The starting design is a nanobody (VHH) directed at a Wzt C-terminal domain-containing protein from the Microgenomates group. All structures and binding effects described here are predicted by computation, not measured.

Target: MKGNAKKVKDEIVKPTLQYLVLCDAVSMPDQRGKVSFIGVFDKFLRLGIIPHFAIAVGWKNGKGNFKFNIKLLDPELNLLFETPEMELPLTHETQAAPAYLSIDGMNFAKPGVYWIEVLLDNESVQSIPLPVEKSI

Starting design: QVQLQESGGGLVQAGGSLRLSCAASGSLTGPYELTWYRQAPGKQREWVATMFSDGAKLYASSVEGRFTLSRDNAKNTVYLQMNSLKPEDTAVYYCNLNLGGKDYWGQGTQVTVSS

The two are predicted to dock like this:
Amino acid sequence: MKGNAKKVKDEIVKPTLQYLVLCDAVSMPDQRGKVSFIGVFDKFLRLGIIPHFAIAVGWKNGKGNFKFNIKLLDPELNLLFETPEMELPLTHETQAAPAYLSIDGMNFAKPGVYWIEVLLDNESVQSIPLPVEKSI
Amino acid sequence: QVQLQESGGGLVQAGGSLRLSCAASGSLTGPYELTWYRQAPGKQREWVATMFSDGAKLYASSVEGRFTLSRDNAKNTVYLQMNSLKPEDTAVYYCNLNLGGKDYWGQGTQVTVSS
Repeated sequence: MKGNAKKVKDEIVKPTLQYLVLCDAVSMPDQRGKVSFIGVFDKFLRLGIIPHFAIAVGWKNGKGNFKFNIKLLDPELNLLFETPEMELPLTHETQAAPAYLSIDGMNFAKPGVYWIEVLLDNESVQSIPLPVEKSI
Repeated sequence: QVQLQESGGGLVQAGGSLRLSCAASGSLTGPYELTWYRQAPGKQREWVATMFSDGAKLYASSVEGRFTLSRDNAKNTVYLQMNSLKPEDTAVYYCNLNLGGKDYWGQGTQVTVSS
């Protein structure tokens, strides 16, 4: 049988996570289209409610239609939140796909290492530690 | 079982503001997530913002800094304050409530932002 031997398929290329940045804010684009990550940090130095912070992720090197989401886990690996799935349509492998989300009023009630888990099509692609230390 | 009613949509000029409401017919006891989505004609539905029952709030990058969630627990209502509206914000806005693992959807409210 000479089925679809000549059929041209668009190849799906799984993107890679180029960065994950924790920061106080992501700026509006400047006149050249550039953004700034303001107040980059790697841990919290107190317990309790954090009024505002942002998670910035960038995807690169993919082609196809994907979905991603982010989970936050406490030090005992209990789920604190999971974002809805966000669409990630990538038409060219050179396409950069930044996504920023902001978080208001998250309560970090326990000291220890929290985990930011990034999922692509429901598969974990990276886990990022976020230490939360008890203040004096 | 639970019914959701969105309201507050309408026509507004760019730079303007609107406040959407999502009112639940029953008491919101226990863990819940209330999510705003939007869908423009010919596009896929887009996540906008999520309110968790403990008060934490998440925002998509497209609305960060411009949209704000709040709630009135006595009225079982979650609000979406939309400031600095752009033509790109034109869509039907839907609320979704996940309560006890079950999803409830409103019928949507139209937001139209003219340039």

Residues are numbered sequentially along each chain, not by an antibody scheme. The nanobody lies edge to edge with a target strand, the backbones of its Lys57, Tyr59 and Ser61 hydrogen bonding to those of target Asp104, Ser102 and Tyr100, respectively. Framework Glu64 also touches target Ser102.

Beside this pairing is a largely nonpolar patch. In CDR2, Phe52 rests against target Phe81, Ala56 against target Met106, and Leu58 against target Phe81, Thr83 and Ile103. Framework Trp47 covers target Pro84 and Met86. Every swap below is in the binder.

## Mutant 1

The p.Ala56Leu/p.Asn98Tyr/p.Gly101Lys/p.Lys102Arg mutant is expected to be a much weaker binder than the starting design. Of the four original residues, only Ala56 has a steady contact, with target Met106; the others are in CDR3. The mutant cannot be placed reliably on the target, and the old contacts do not identify the cause.

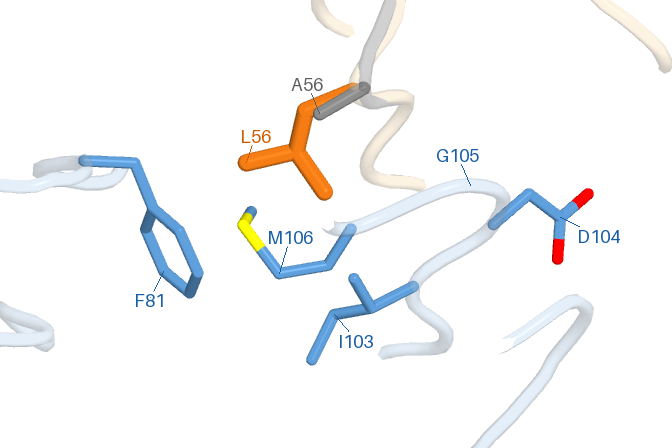
Close-up of p.Ala56Leu laid onto the earlier pose, with the old side chain gray, the new one orange, and target residues including Phe81 and Met106 blue. Dashes in these pictures mark polar contacts in a single prediction; the text goes by what most predictions agree on, which may be fewer bonds.

## Mutant 2

With p.Gly55Asp/p.Lys57Leu/p.Leu58Val/p.Tyr59Thr, affinity is expected to fall sharply. No dependable complex emerges after this rewriting of CDR2. Valine may be too short to reach the nonpolar partners of Leu58, and Asp55 would bring a negative charge near target Asp104. Both strand-pairing residues of CDR2 also change, so no single swap can be blamed.

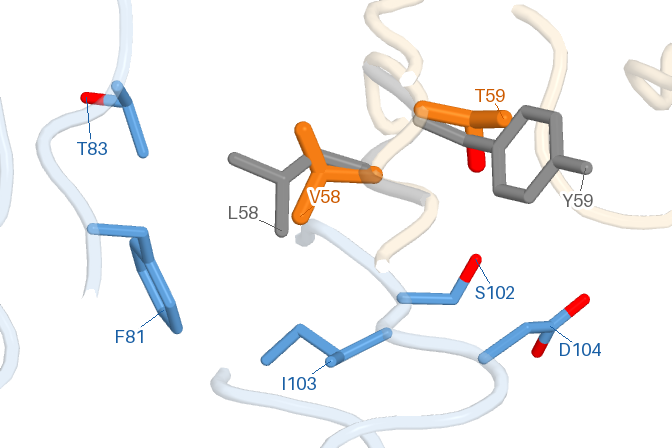
The p.Leu58Val/p.Tyr59Thr swaps laid onto the earlier pose, near target Phe81, Ser102 and Ile103.

## Mutant 3

The p.Thr50Tyr/p.Tyr59Gln swaps are expected to reduce affinity. Binder Thr50 only grazes target Pro84, while Tyr59 pairs with target Ser102; the mutant's position is uncertain. A large ring at 50 may crowd the interface. Glutamine could still make the backbone bonds at 59, but may support the strand less well.

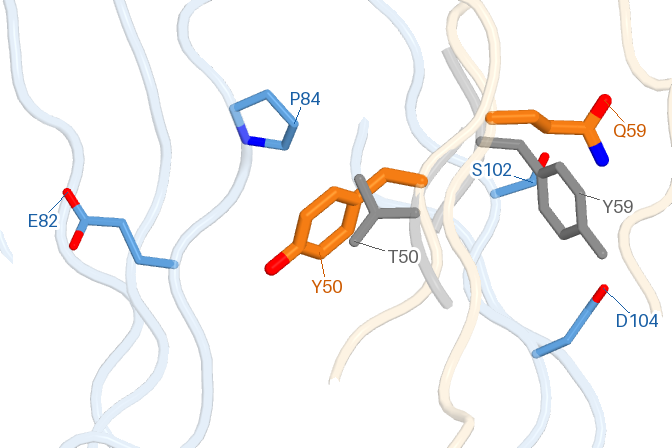
The p.Thr50Tyr/p.Tyr59Gln swaps with target Pro84, Ser102 and Asp104.

## Mutant 4

The p.Phe52Asn/p.Lys57His mutant is expected to bind about as well as the starting design, and is not kept. Binder Asn52 trades the aromatic contact with target Phe81 for a hydrogen bond to the backbone of target Leu80. His57 retains the backbone bond to target Asp104, which needs no particular side chain. Elsewhere, binder Trp47 gains target Leu101 and binder Leu58 loses target Ile103, so gains and losses may cancel.

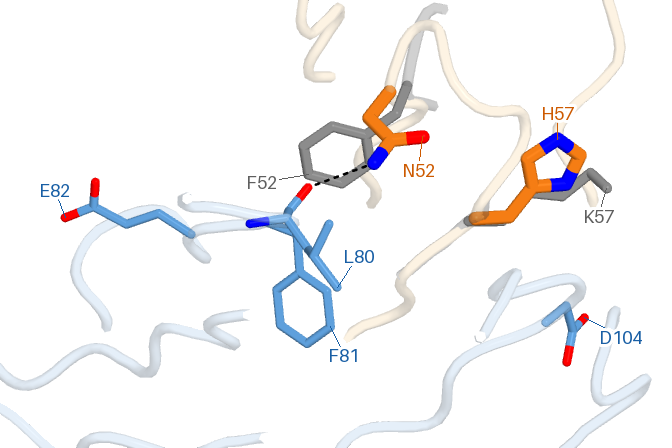
The p.Phe52Asn/p.Lys57His swaps with target Leu80, Phe81 and Asp104.

## Mutant 5

The p.Leu58Ile/p.Gly100Asp swaps are expected to enhance affinity, and this mutant becomes the best design so far. Ile58 meets the same target residues as leucine: Phe81, Thr83 and Ile103. Its branched side chain suits both a strand and a nonpolar patch. Binder position 100, in CDR3, has no lasting contact before or after, so the contacts do not show which swap helps.

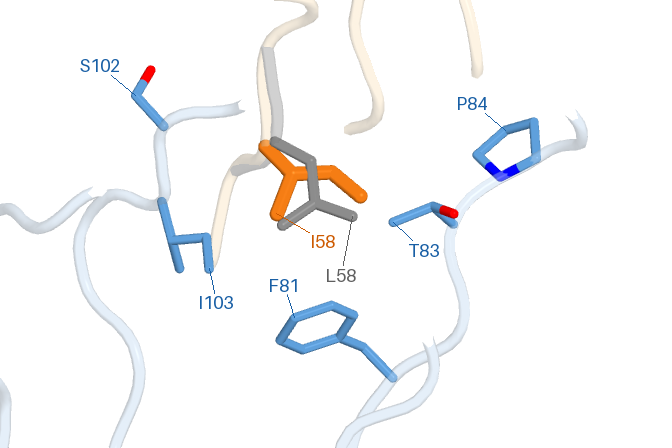
The p.Leu58Ile swap with target Phe81, Thr83 and Ile103.

## Mutant 6

Adding p.Thr35Phe/p.Tyr59Leu to mutant 5 is expected to reduce affinity greatly. In the best design so far, binder Tyr59 bonds to target Ser102 and also leans on target Asp104, while Thr35 in CDR1 just brushes target Pro84. The mutant has no well-defined binding mode. Losing the flat tyrosine ring or forcing in phenylalanine could each be responsible.

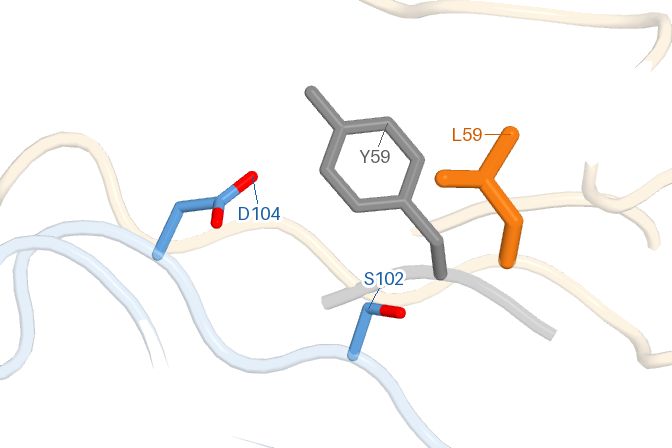
The p.Tyr59Leu swap with target Ser102 and Asp104.

## Mutant 7

A much weaker binder is expected from p.Thr50Ile/p.Ile58Tyr. The original residues face neighboring parts of the target, Thr50 at the fringe of Pro84 and Ile58 against Phe81, Thr83 and Ile103. The mutant yields no trustworthy arrangement. Tyrosine may be too large for the space at 58, although the loss of Thr50 could also matter.

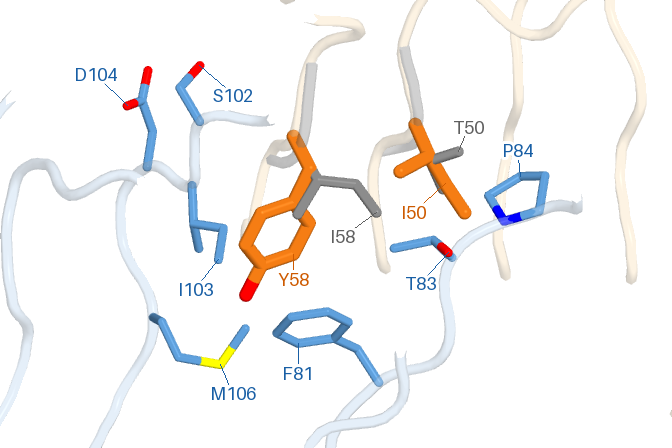
The p.Thr50Ile/p.Ile58Tyr swaps laid onto the earlier pose, near target Phe81, Pro84 and Ile103.

## Mutant 8

The p.Asp54Ser/p.Ile58Leu swaps are expected to leave affinity essentially unchanged, so mutant 5 remains the best design so far. Binder position 54 makes no regular contact as either residue, and the restored Leu58 again meets target Phe81, Thr83 and Ile103. The patch appears to accept either isomer, which cautions against crediting the earlier gain to isoleucine.

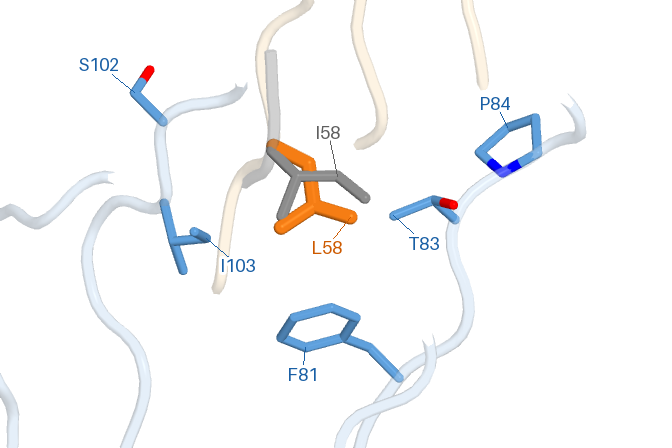
The p.Ile58Leu swap with target Phe81, Thr83 and Ile103.

## Mutant 9

On mutant 5, p.Ala56Leu/p.Asn98Tyr is expected to enhance affinity greatly, giving a new best design so far. Where binder Ala56 reaches only target Met106, leucine spans both Met106 and Phe81. Binder Trp47 also gains target Thr83, and binder Tyr59 now rests against target Ser102. Tyr98, like the asparagine before it, has no steady partner.

Fuller coverage of the nonpolar patch by Leu56 is the likeliest explanation, though it is not tested alone. Both swaps also appear in mutant 1, so the loss there probably reflects its other CDR3 swaps or its different background.

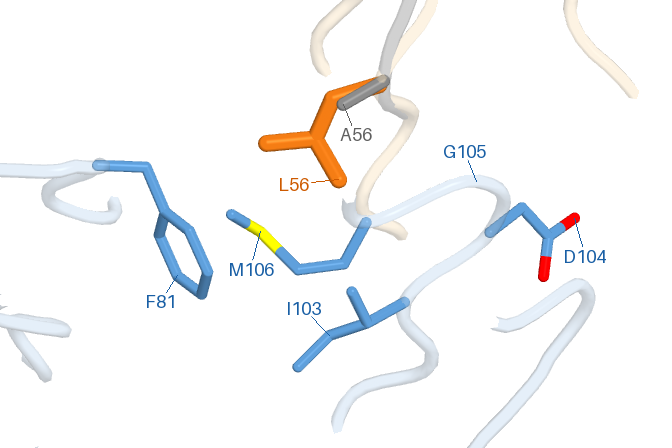
The p.Ala56Leu swap with target Phe81, Ile103 and Met106.

## Mutant 10

Compared with mutant 9, p.Thr50Ile/p.Lys57Asn is expected to be a far weaker binder. The nanobody adopts a different pose, in which Ile50 touches target Pro51 instead of lying near Pro84. Asn57 has no consistent contact, and the backbone bond to target Asp104 is gone. Asparagine's low preference for strands may contribute, as may the added bulk at 50.

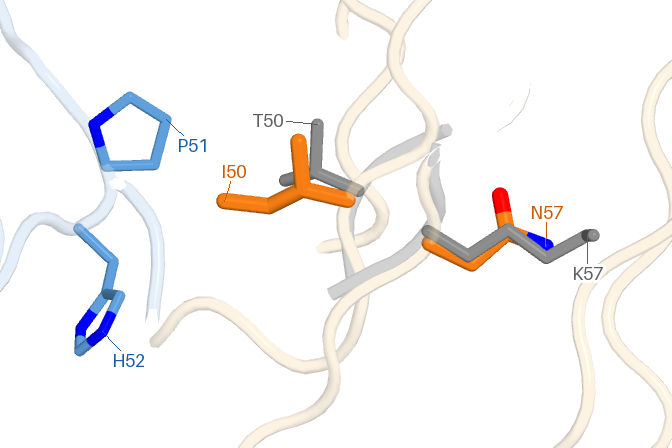
The p.Thr50Ile/p.Lys57Asn swaps, with the old binder laid onto the new pose, near target Pro51 and His52.

## Mutant 11

Affinity is expected to drop steeply with p.Gly55Arg/p.Ile58Phe, for which no convincing complex is found. As with tyrosine, a ring at binder position 58 may fit poorly against target Phe81, Thr83 and Ile103. Binder Gly55 has only marginal contact with target Asp104, but may permit a CDR2 turn that other residues strain.

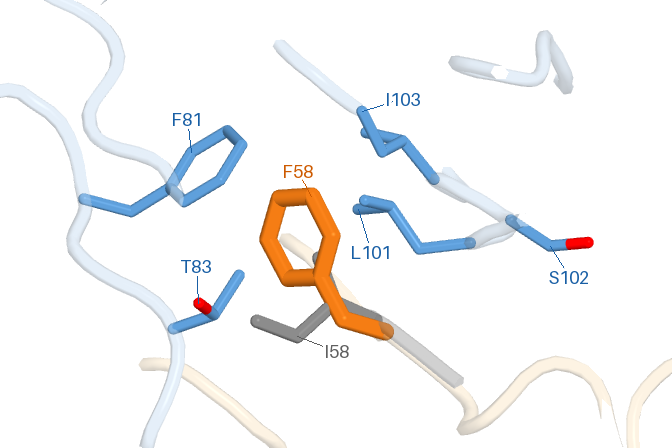
The p.Ile58Phe swap laid onto the earlier pose, near target Phe81, Thr83 and Ile103.

## Mutant 12

The p.Thr35Ile/p.Gly55Ala/p.Ile58Leu/p.Tyr59Val mutant is expected to bind much more weakly than the best design so far. Its placement is unresolved. Binder Thr35 and Gly55 contribute little direct contact, whereas Tyr59 lies across target Ser102 and Asp104. Valine favors strands but covers less surface, so the missing ring is one plausible cause among several.

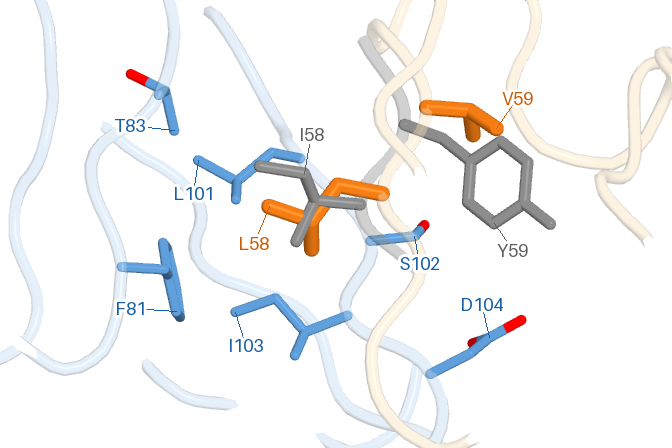
The p.Ile58Leu/p.Tyr59Val swaps laid onto the earlier pose, near target Phe81, Ser102, Ile103 and Asp104.

## Mutant 13

The p.Ile58Leu/p.Lys102Arg swaps are expected to reduce affinity severely, and the binder no longer settles clearly on the target. Both are conservative: leucine at 58 meets the same partners as isoleucine in mutant 8, and binder Lys102 in CDR3 has no stable contact. The contacts do not explain this result.

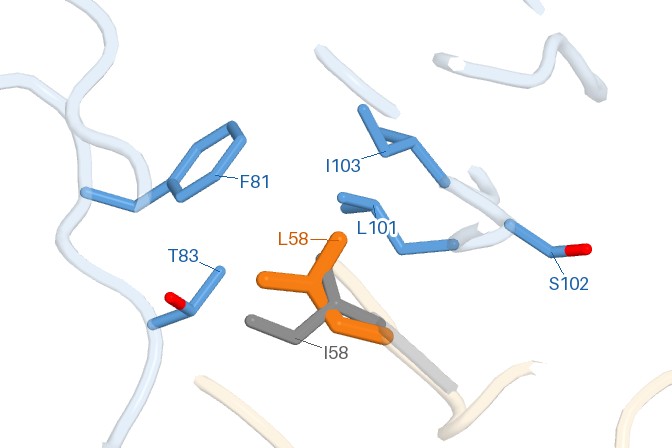
The p.Ile58Leu swap laid onto the earlier pose, near target Phe81, Thr83 and Ile103.

## Mutant 14

For p.Asp54Ser/p.Ile58Leu/p.Leu99Lys/p.Asp100Glu, a large loss of affinity is expected. The complex cannot be modelled with confidence, although Ile58 is the only replaced residue that steadily touches the target. The first two swaps are neutral together in mutant 8. That points tentatively to an indirect effect of the CDR3 pair, or to the changed background.

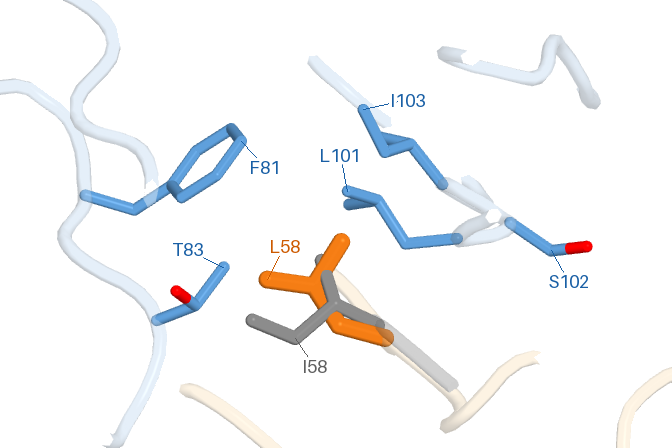
The p.Ile58Leu swap overlaid on the earlier pose, with target Phe81, Leu101 and Ile103.

## Mutant 15

The p.Phe52Leu/p.Lys57Ile/p.Ile58Leu/p.Tyr59Met mutant is expected to be a far weaker binder, and has no reliable orientation. The swaps remove the binder ring beside target Phe81 and the one over target Ser102 and Asp104, and replace Lys57 in the paired strand. The new side chains are all nonpolar, which suggests that hydrophobicity alone cannot substitute for shape.

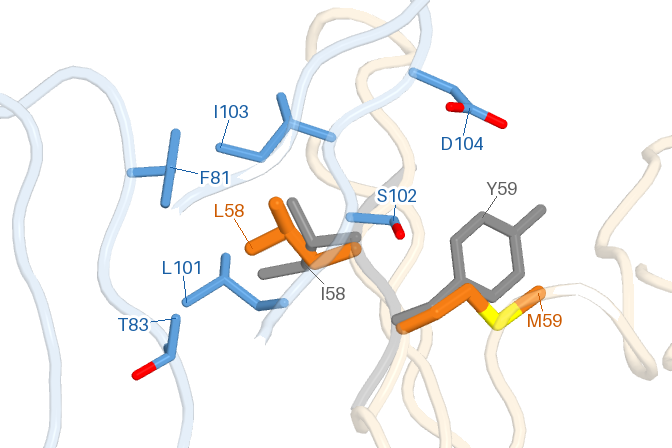
The p.Ile58Leu/p.Tyr59Met swaps laid onto the earlier pose, near target Phe81, Ser102, Ile103 and Asp104.

## Mutant 16

Introducing p.Thr35Phe/p.Leu56Ser/p.Ile58Tyr/p.Tyr59Arg is expected to reduce affinity greatly. No firm binding mode is predicted. Small, polar Ser56 is unlikely to span target Phe81 and Met106 as leucine does. The mutant also repeats the bulky rings at binder positions 35 and 58 and removes Tyr59, so the effects cannot be separated.

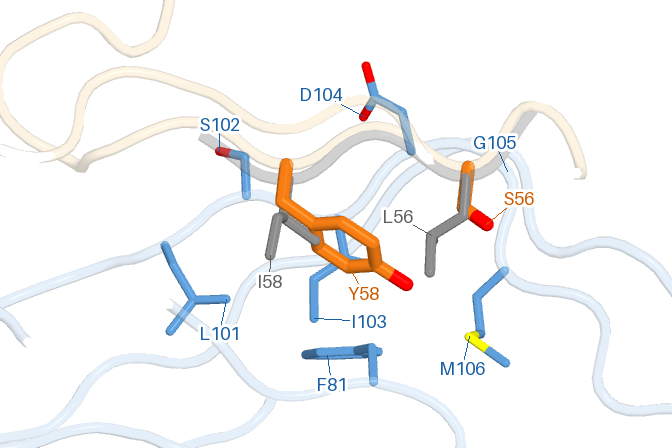
The p.Leu56Ser/p.Ile58Tyr swaps laid onto the earlier pose, near target Phe81, Ile103 and Met106.

## Mutant 17

The p.Thr35Pro/p.Ile58Leu/p.Lys102Arg/p.Asp103Asn mutant is expected to be a stronger binder than mutant 9, and is carried forward. Binder Pro35 lacks threonine's faint contact with target Pro84, and Leu58 keeps target Phe81 and Ile103 but not Thr83. Binder positions 102 and 103 remain without steady partners.

These contacts do not account for the gain. Mutant 13 shares two of the swaps, so Pro35, Asn103 or both make the difference, perhaps by altering the nanobody's own shape.

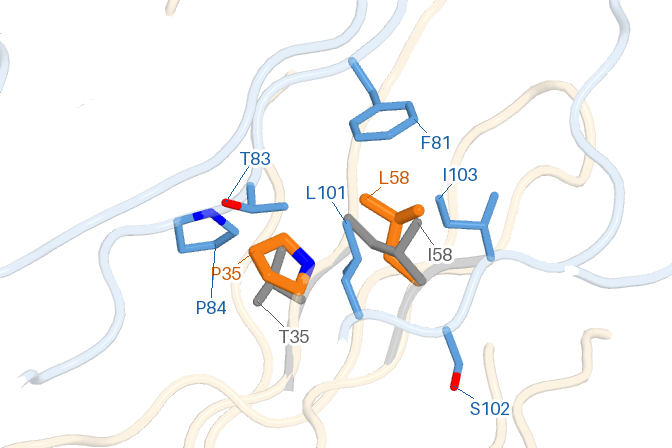
The p.Thr35Pro/p.Ile58Leu swaps with target Phe81, Pro84 and Ile103.

## What the target wants

Mutant 17 is the best design overall. It has a confidently modelled interface and is expected to be a much stronger binder than the starting design. It carries p.Thr35Pro/p.Ala56Leu/p.Asn98Tyr/p.Gly100Asp/p.Lys102Arg/p.Asp103Asn, with position 58 back at leucine.

Final design: QVQLQESGGGLVQAGGSLRLSCAASGSLTGPYELPWYRQAPGKQREWVATMFSDGLKLYASSVEGRFTLSRDNAKNTVYLQMNSLKPEDTAVYYCNLYLDGRNYWGQGTQVTVSS

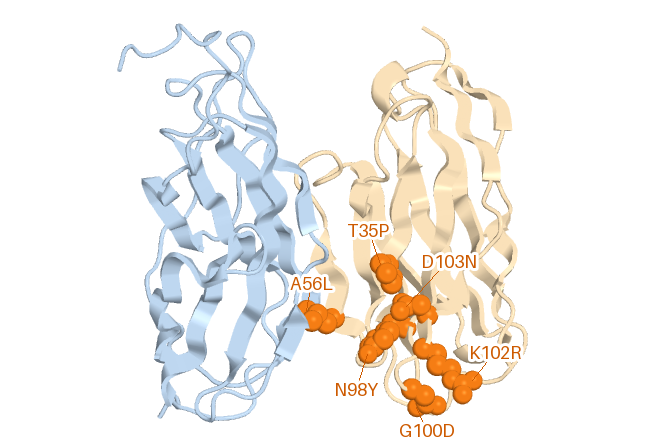
The whole final complex, with the target pale blue, the binder pale orange and side chains that differ from the start as orange spheres.

The predictions favor a binder that pairs its backbone at positions 57, 59 and 61 with target Asp104, Ser102 and Tyr100. Lysine or histidine serves at 57. Tyrosine is preferred at 59, where every replacement accompanies a predicted loss of affinity, though always alongside other swaps.

They also favor close nonpolar coverage beside that strand. Leucine at binder position 56 spans target Phe81 and Met106, and leucine or isoleucine at 58 meets target Phe81 and Ile103. Binder Phe52 adds contact with Phe81, although asparagine is tolerated in one mutant. In the final framework, Trp47 covers target Thr83, Pro84, Met86 and Leu101, and Tyr37 joins it at Pro84.

On the evidence of combined swaps, the predictions argue against aromatic rings or valine at binder position 58, bulky residues at 35 or 50, and replacing Gly55 or Tyr59. CDR3 makes no steady contact, yet its swaps accompany both predicted gains and losses, so it should not be treated as free to vary.